Side-chain substitutions in a minibinder against a DUF1795 protein

The target was the DUF1795 domain-containing protein from Planctobacterium marinum.

Target sequence: MADFDLFSVMSLSLPDSWQKDEPELVPDAALNMGANVPEITLFNSENEAGNLAIKCYQFETKGPEQQVQLLKSVYAETEQEEVAPSVYCGLEELKGEEEGEDIAVTRWLIAITKSDKQFTLLTFSHSVSVTDLDSDASNQDITAIENAIKQAKWR

Starting binder sequence: MLSEESKKKALKKIEKGAQELLDEGFDESTVENIAQIAAILAEDGEPDPEKALEKTEKVLKKAKEILR

A model of the two together, with the target as the first chain:
């Protein structure tokens, strides 16, 4: 197990077979909603069926009422679980296409509401070819990510 | 990745939803944050621009309902 301190907001433990990659480019937000540019970390495993991208978005807030309003917006269509005090997680499954290949995405939405002045949204996106979905390797990746979120230390 | 035409369509729908929230009396900084969250949820992990547009509208519409 290796520990990663990410974005000054969490400590995450992943199996030793996972390797942190350097992103070559920071993607622009396609919808251009006020230039909220995420910080990004990428992971691959030696036996991976897919890739993990973790993105961190931070929003200024004026108090607990705005925190509640943003939390409701994040989880408008997903069930939420409080995985630590003032830290929430929801899970969704998405389907996409990349360069003509059908992609299955498992996305965890994490909200950190520890400060009245800052709302943090993290997305954990595991992407795999649809043909590799439900493989042993893909399921092991997803299990490792779920365990990492449940065991993470949040700031 | 969205084409420029799909990006323009998505932005116009988000702006309309944001204006509706402003018209209902939500404060501008909240509306900006909600719109940014909607855009993030719509495009992060969702490369289909029509689905991104639908999700953006759904998130804004649901947020309006929840915030009452």
């Amino acid at each position: 197990m290796a520990d990663f301190d990410l974005f000054s907001v969490m400590s995450l433990s992943l199996p030793d077979s996972w390797q942190k990659d350097e992103p070559e480019l920071v993607p622009d937000a396609a919808l251009n909603m006020g230039a909220n540019v995420p910080e990004i970390t990428l992971f691959n495993s030696e036996n991976e069926a897919g890739n993990l991208a973790i993105k961190c978005y931070q929003f200024e807030t004026k108090g607990p009422e705005q925190q509640v309003q943003l939390l409701k917006s994040v989880y408008a269509e997903t069930e939420q679980e409080e995985v630590a005090p003032s830290v929430y997680c929801g899970l969704e499954e998405l389907k996409g296409e990349e360069e003509g290949e059908d992609i299955a995405v498992t996305r965890w939405l994490i909200a950190i509401t520890k400060s009245d002045k800052q709302f943090t949204l993290l997305t954990f996106s595991h992407s795999v070819s649809v043909t590799d979905l439900d493989s042993d390797a893909s399921n092991q990746d997803i299990t490792a990510i779920e365990n990492a979120i449940k065991q993470a230390k949040w700031r | 990745m969205l084409s420029e035409e799909s990006k323009k369509k998505a932005l116009k729908k988000i702006e309309k939803g944001a204006q509706e929230l402003l018209d209902e009396g939500f404060d501008e900084s909240t509306v900006e944050n909600i719109a940014q969250i909607a855009a993030i949820l719509a495009e992060d992990g969702e490369p289909d621009p029509e689905k991104a547009l639908e999700k953006t509208e759904k998130v804004l519409k649901k947020a309006k309902e929840i915030l009452r």

Nothing here was measured in an experiment; the structures and binding effects were all predicted by computation.

The first design changed the binder's alanine 10 to leucine and leucine 41 to isoleucine. Ala10 had rested on target Leu31, while Leu41 had touched target Val74 and Leu109 and hydrogen-bonded through its backbone to Arg107. Where these substitutions were made, predicted affinity climbed, and this became the reference, the binder to build on and compare against. Ile41 kept the Leu109 and Arg107 contacts, and Leu10 only grazed target Ala30. The contacts offered no clear reason for the gain.

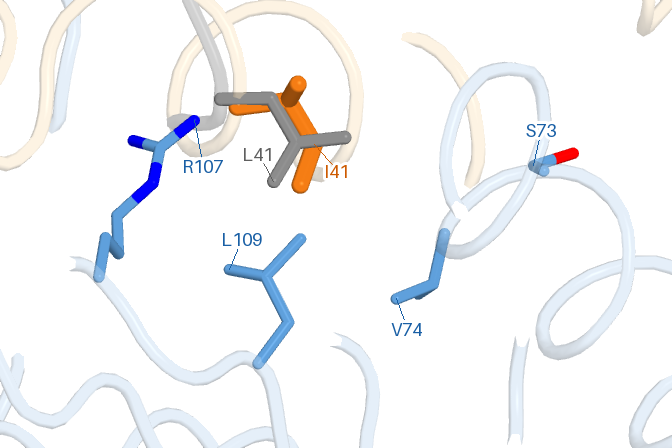
Leucine 41 to isoleucine, with the old side chain in gray, the new one in orange, and target residues including Val74, Arg107 and Leu109 in blue. The close-ups each come from a single predicted structure, whose polar contacts are dashed; the description keeps to bonds found in a majority of the models.

Next came isoleucine 40 to valine with glutamate 43 to arginine, in the binder's second helix. Ile40 had lain against target Tyr57, Phe59 and Leu121, and Glu43 near the similarly charged target Asp28. For this pair, the computed verdict was unfavorable. Arg43 formed a salt bridge with Asp28, but Val40 no longer reached Phe59. Thinner hydrophobic packing may have outweighed the charge pairing, though neither substitution was tested alone.

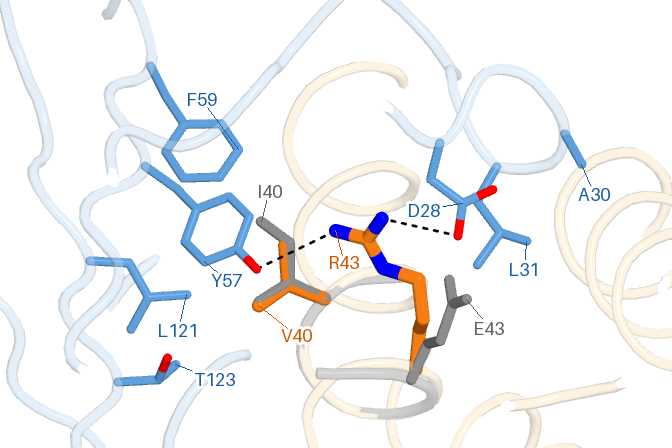
Isoleucine 40 to valine and glutamate 43 to arginine, with target Asp28, Tyr57, Phe59 and Leu121.

The third design took isoleucine 37 to glycine. This binder residue had nestled among target Phe59, Leu70, Ser73 and Val74. The variant showed reduced predicted binding and was set aside. Gly37 managed only a faint contact with Phe59. Losing the side chain probably left a gap over this largely hydrophobic patch, and glycine also tends to loosen a helix.

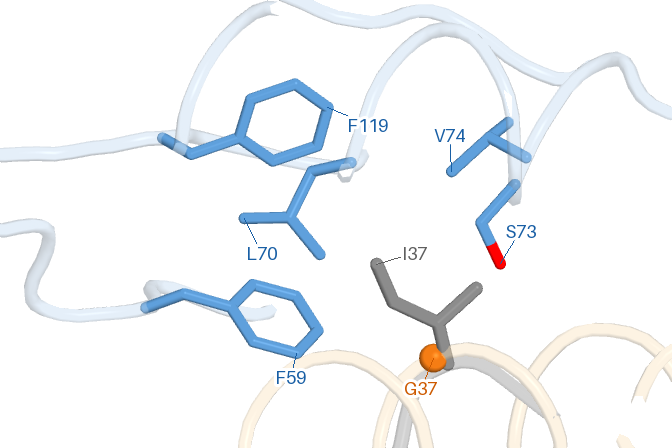
Isoleucine 37 to glycine, facing target Phe59, Leu70, Ser73 and Val74.

The fourth design changed glutamate 43 to valine, at the binder position beside target Asp28. With this substitution, modelled affinity climbed sharply, and Val43 joined the reference. The valine itself merely brushed target Ala30, while elsewhere binder Met1 gained a backbone hydrogen bond to target Glu97. The likely benefit was relief from repulsion between two acids. Arginine had removed that repulsion too, but its bulk or the accompanying Val40 may have hidden the advantage.

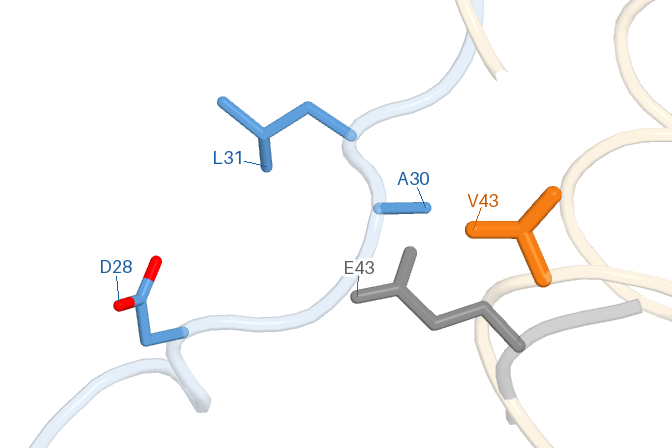
Glutamate 43 to valine, near target Asp28, Ala30 and Leu31.

Serine 29 to glutamate was then paired with isoleucine 34 to methionine. Binder Ser29 had touched target Lys62 and hydrogen-bonded to Gln66, and binder Ile34 had leaned on target Ser73. The predicted verdict was neutral, so the reference stood. Glu29 lay near another acid, target Glu60, and Met34 met target Gln69. Either both changes mattered little or their effects cancelled.

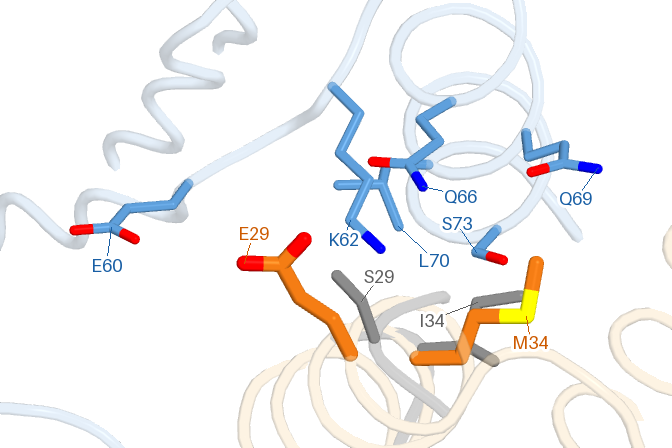
Serine 29 to glutamate and isoleucine 34 to methionine, with target Glu60, Lys62, Gln66, Gln69 and Ser73.

The sixth design combined the same serine 29 to glutamate with lysine 55 to arginine. Lys55, in the binder's third helix, had formed a salt bridge with target Glu92, close to the positive target Arg107. This variant showed greatly reduced binding in the prediction. Arg55 kept both neighbors, while Glu29 gave up the Gln66 bond and paired with target Lys62, which lost its bridge to binder Asp27. That exchange, or a bulkier cation beside Arg107, could have been responsible.

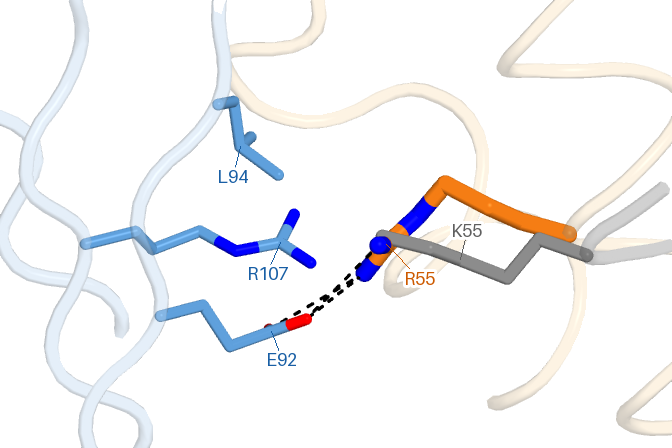
Lysine 55 to arginine, beside target Glu92, Leu94 and Arg107.

Lysine 55 to arginine appeared again, now with valine 59 to arginine. Binder Lys55 had paired with target Glu92, whereas Val59 had no lasting partner. Where both were changed, expected affinity fell steeply. Arg59 hydrogen-bonded to the target backbone at Ser73 and Val74 and bridged to Glu77, but Arg55 lost Glu92 while staying near target Arg107. Suspicion fell on Arg55, common to both large losses, although the broken bridge could not explain the earlier one.

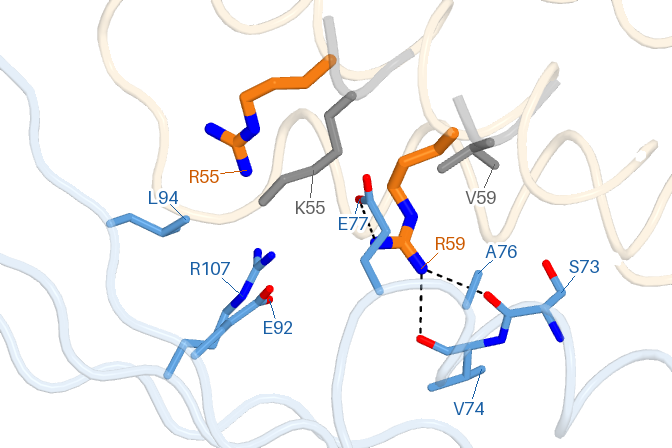
Lysine 55 to arginine and valine 59 to arginine, with target Ser73, Val74, Glu77, Glu92 and Arg107.

The eighth design joined leucine 22 to isoleucine with valine 59 to arginine. Neither original binder residue had touched the target consistently. Here the computed verdict was favorable, and both substitutions entered the reference. Ile22 still had no stable contact, while Arg59 again engaged target Glu77 and the backbone of Ser73 and Val74. Arginine's reach and multiple hydrogen-bond donors plausibly supplied the gain, though a contribution from Ile22 could not be excluded.

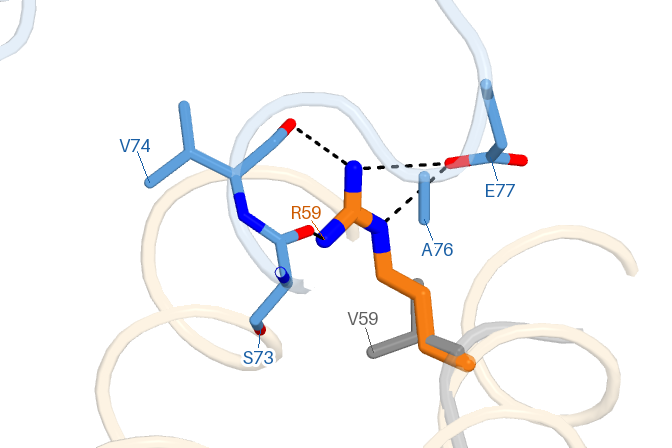
Valine 59 to arginine, alongside target Ser73, Val74, Ala76 and Glu77.

Then came lysine 8 to glutamate and isoleucine 34 to leucine. Binder Lys8 had no regular partner, and Ile34 had rested on target Ser73. The variant showed much weaker modelled binding. Glu8 found no partner either, while Leu34 turned to target Leu70, and binder Thr30 lost its packing against target Gln66 and Gln69. The second helix may have been seated differently, but this pair alone could not assign the blame.

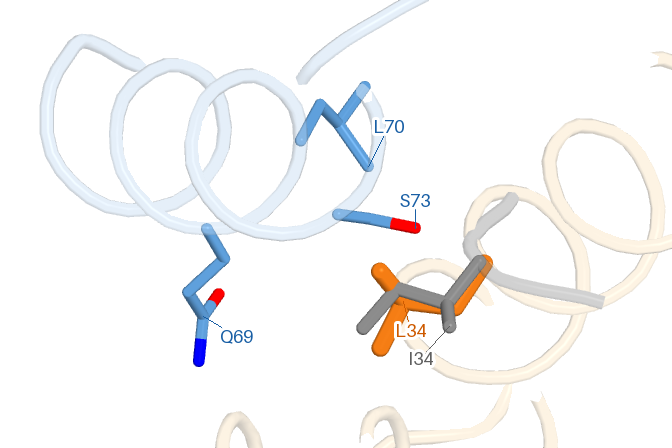
Isoleucine 34 to leucine, with target Gln69, Leu70 and Ser73.

The tenth design shortened the binder's isoleucine 41 to valine. Ile41 had been touching target Val74 and Leu109, with a backbone hydrogen bond to Arg107. With this substitution, predicted affinity dropped. Val41 kept the hydrogen bond but lost both hydrophobic contacts, suggesting that the extra carbon was needed to reach them.

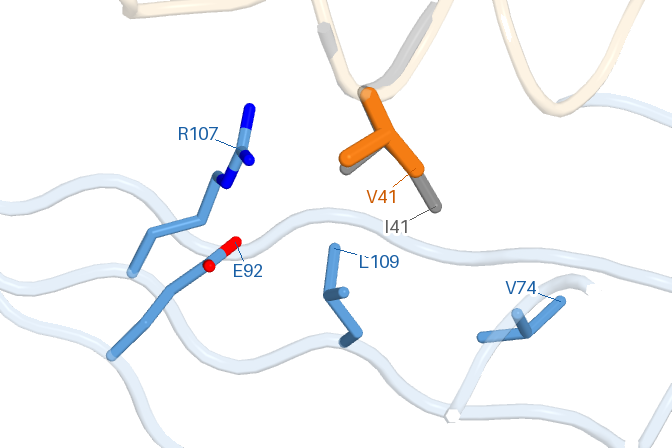
Isoleucine 41 to valine, near target Val74, Arg107 and Leu109.

Glutamate 15 to leucine and alanine 39 to leucine followed. Both binder residues had skimmed target Met33, and Ala39 also Ala30. Looking at the two leucines, the modelled verdict was unfavorable. Each settled against Met33, and Leu39 also met target Leu31, but binder Met1 lost its hold on target Glu97 and Glu98. Added bulk in one place may have disturbed the fit in another.

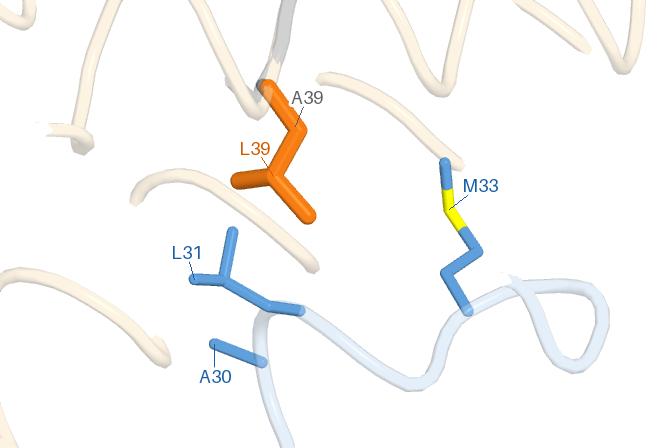
Alanine 39 to leucine, facing target Ala30, Leu31 and Met33.

The twelfth design made isoleucine 34 to leucine by itself, at the binder's contact with target Ser73. This variant showed sharply reduced predicted binding, so the leucine was damaging even without Glu8. It again moved to target Leu70, and binder Thr30 again lost its packing on target Gln69. Since methionine had also left Ser73 in a neutral design, leucine's particular shape seemed a likelier cause than that missing contact.

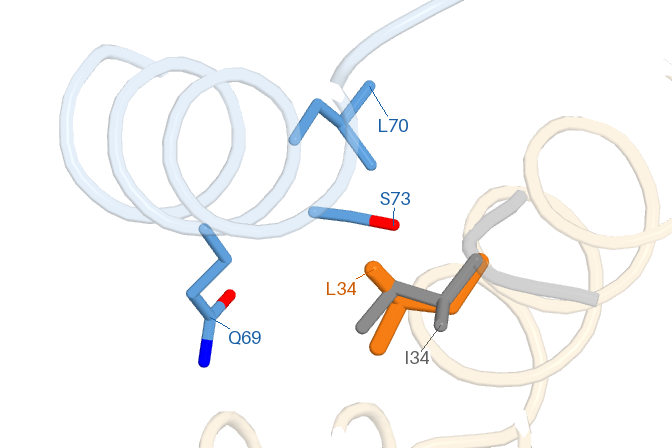
Isoleucine 34 to leucine, among target Gln69, Leu70 and Ser73.

Next, isoleucine 41 to tyrosine accompanied lysine 55 to arginine. Binder Ile41 had contacted target Val74, Leu109 and Arg107, and binder Lys55 had lain by target Glu77, Glu92 and Arg107. Where these substitutions were made, computed affinity plunged. Tyr41 traded the Arg107 hydrogen bond for one to the Val74 backbone, which binder Arg59 stopped bonding to. Arg55 bridged both glutamates but remained near Arg107. The aromatic ring may have crowded the site, although Arg55 was already suspect.

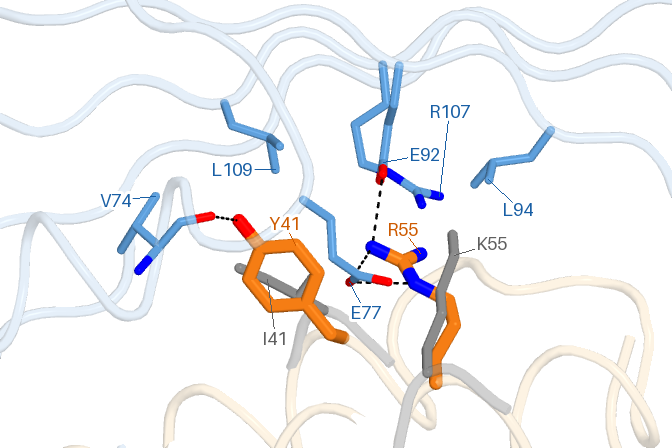
Isoleucine 41 to tyrosine and lysine 55 to arginine, with target Val74, Glu77, Glu92, Arg107 and Leu109.

The fourteenth design changed leucine 67 to glutamate, near the binder's C-terminus, where the leucine had only grazed target Gln69. The predicted verdict was strongly unfavorable. Glu67 grazed the same residue, so its own contacts did not explain the result. Binder Ile66 did lose its packing against target Ser73, perhaps because the new charge unsettled the end of the helix.

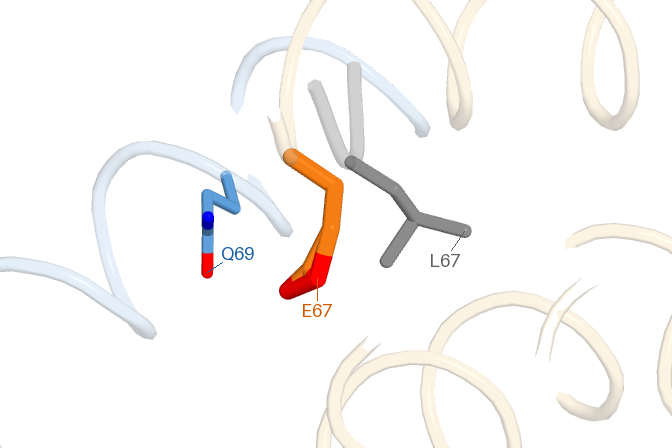
Leucine 67 to glutamate, beside target Gln69.

Proline 47 to glutamine was tried with arginine 59 to leucine. Pro47, in a binder loop, had fitted against target Leu94, Lys95, Gly96 and Ile103, while Arg59 had held target Ser73, Val74 and Glu77. The variant showed weaker computed binding. Gln47 retained only Lys95 and Gly96, and Leu59 could supply neither the hydrogen bonds nor the salt bridge. Lost hydrophobic packing, lost polar bonds or both could have caused the decline.

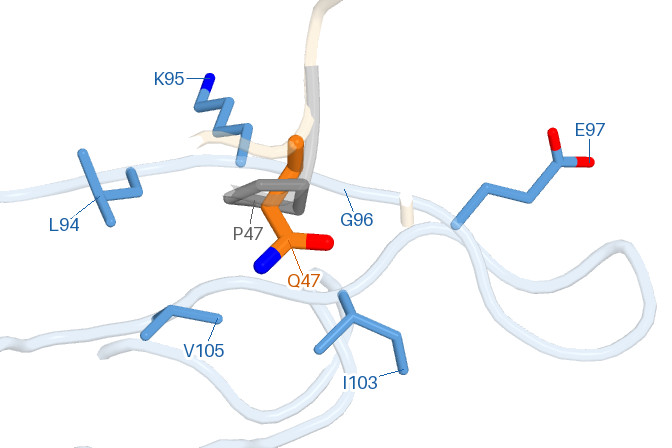
Proline 47 to glutamine, against target Leu94, Lys95, Gly96 and Ile103.

The sixteenth design took lysine 7 to serine, in the binder's first helix. In the reference, Lys7 had no persistent target contact. With this substitution, expected affinity fell a long way. Ser7 touched target Ala29, but binder Met1 let go of target Glu97 and Glu98, and binder Ile40 left target Leu121. The effect was probably indirect, as the local contact gave no explanation.

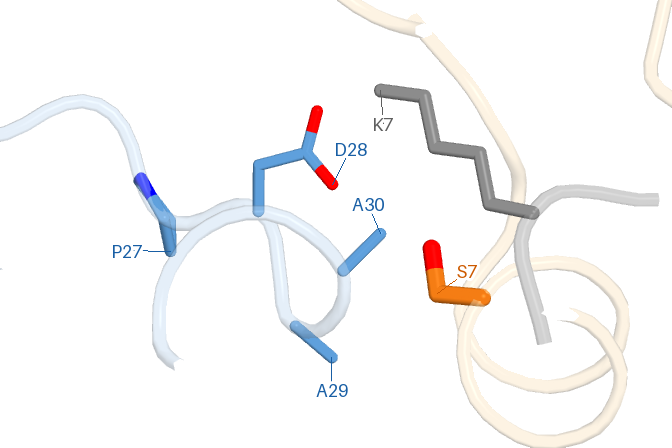
Lysine 7 to serine, near target Pro27, Asp28, Ala29 and Ala30.

Another design combined isoleucine 40 to methionine with lysine 62 to arginine. Binder Ile40 had touched target Ala30, Tyr57 and Leu121, and binder Lys62 had lain against target Ala76, hydrogen-bonding to its backbone. The modelled verdict was neutral, and neither substitution was kept. Met40 exchanged Ala30 for target Phe59, while Arg62 stayed on Ala76 without the hydrogen bond. Both preserved the original chemical character, which may be why the pair was tolerated.

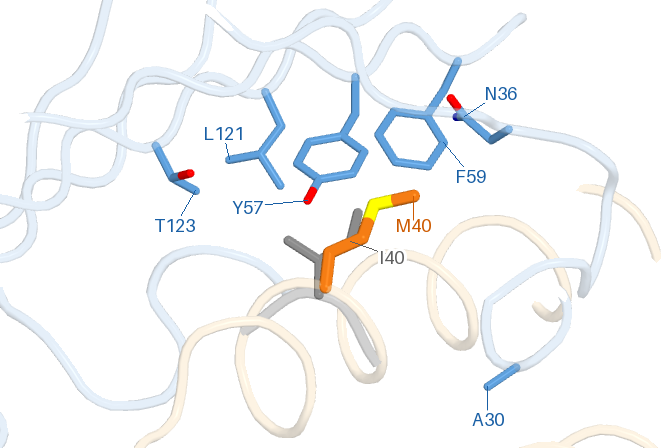
Isoleucine 40 to methionine, with target Ala30, Tyr57, Phe59 and Leu121.

The best design overall was therefore the eighth, predicted to bind far better than the starting binder, with a confidently modelled interface. It carried alanine 10 to leucine, leucine 22 to isoleucine, leucine 41 to isoleucine, glutamate 43 to valine and valine 59 to arginine.

Its sequence was: MLSEESKKKLLKKIEKGAQELIDEGFDESTVENIAQIAAIIAVDGEPDPEKALEKTEKRLKKAKEILR

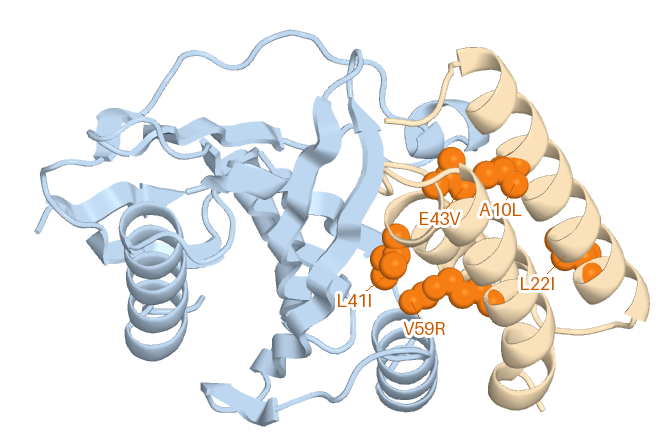
The whole final complex, with the target in pale blue, the binder in pale orange and the side chains that differ from the start as orange spheres.

What, then, did this target want? The predictions favored substantial aliphatic side chains on the binder's second helix, where Ile37, Ile40 and Ile41 covered target Tyr57, Phe59, Leu70, Val74, Leu109 and Leu121. They also favored isoleucine over leucine at binder position 34, and an uncharged valine at 43, near target Asp28. Around that center, the best model placed binder Pro47 against the target stretch from Leu94 to Gly96, and binder Ser29 and Thr30 in hydrogen bonds with target Gln66. It also matched charges, pairing binder Asp27, Lys55 and Arg59 with target Lys62, Glu92 and Glu77, respectively.

The predictions argued against glycine at binder position 37 and valine at 41, and strongly against leucine at 34, serine at 7 and glutamate at 67. Every design with arginine at 55 also fared much worse, though it never appeared alone. Extra contacts did not reliably improve predicted binding, and even residues that scarcely met the target could be costly to replace.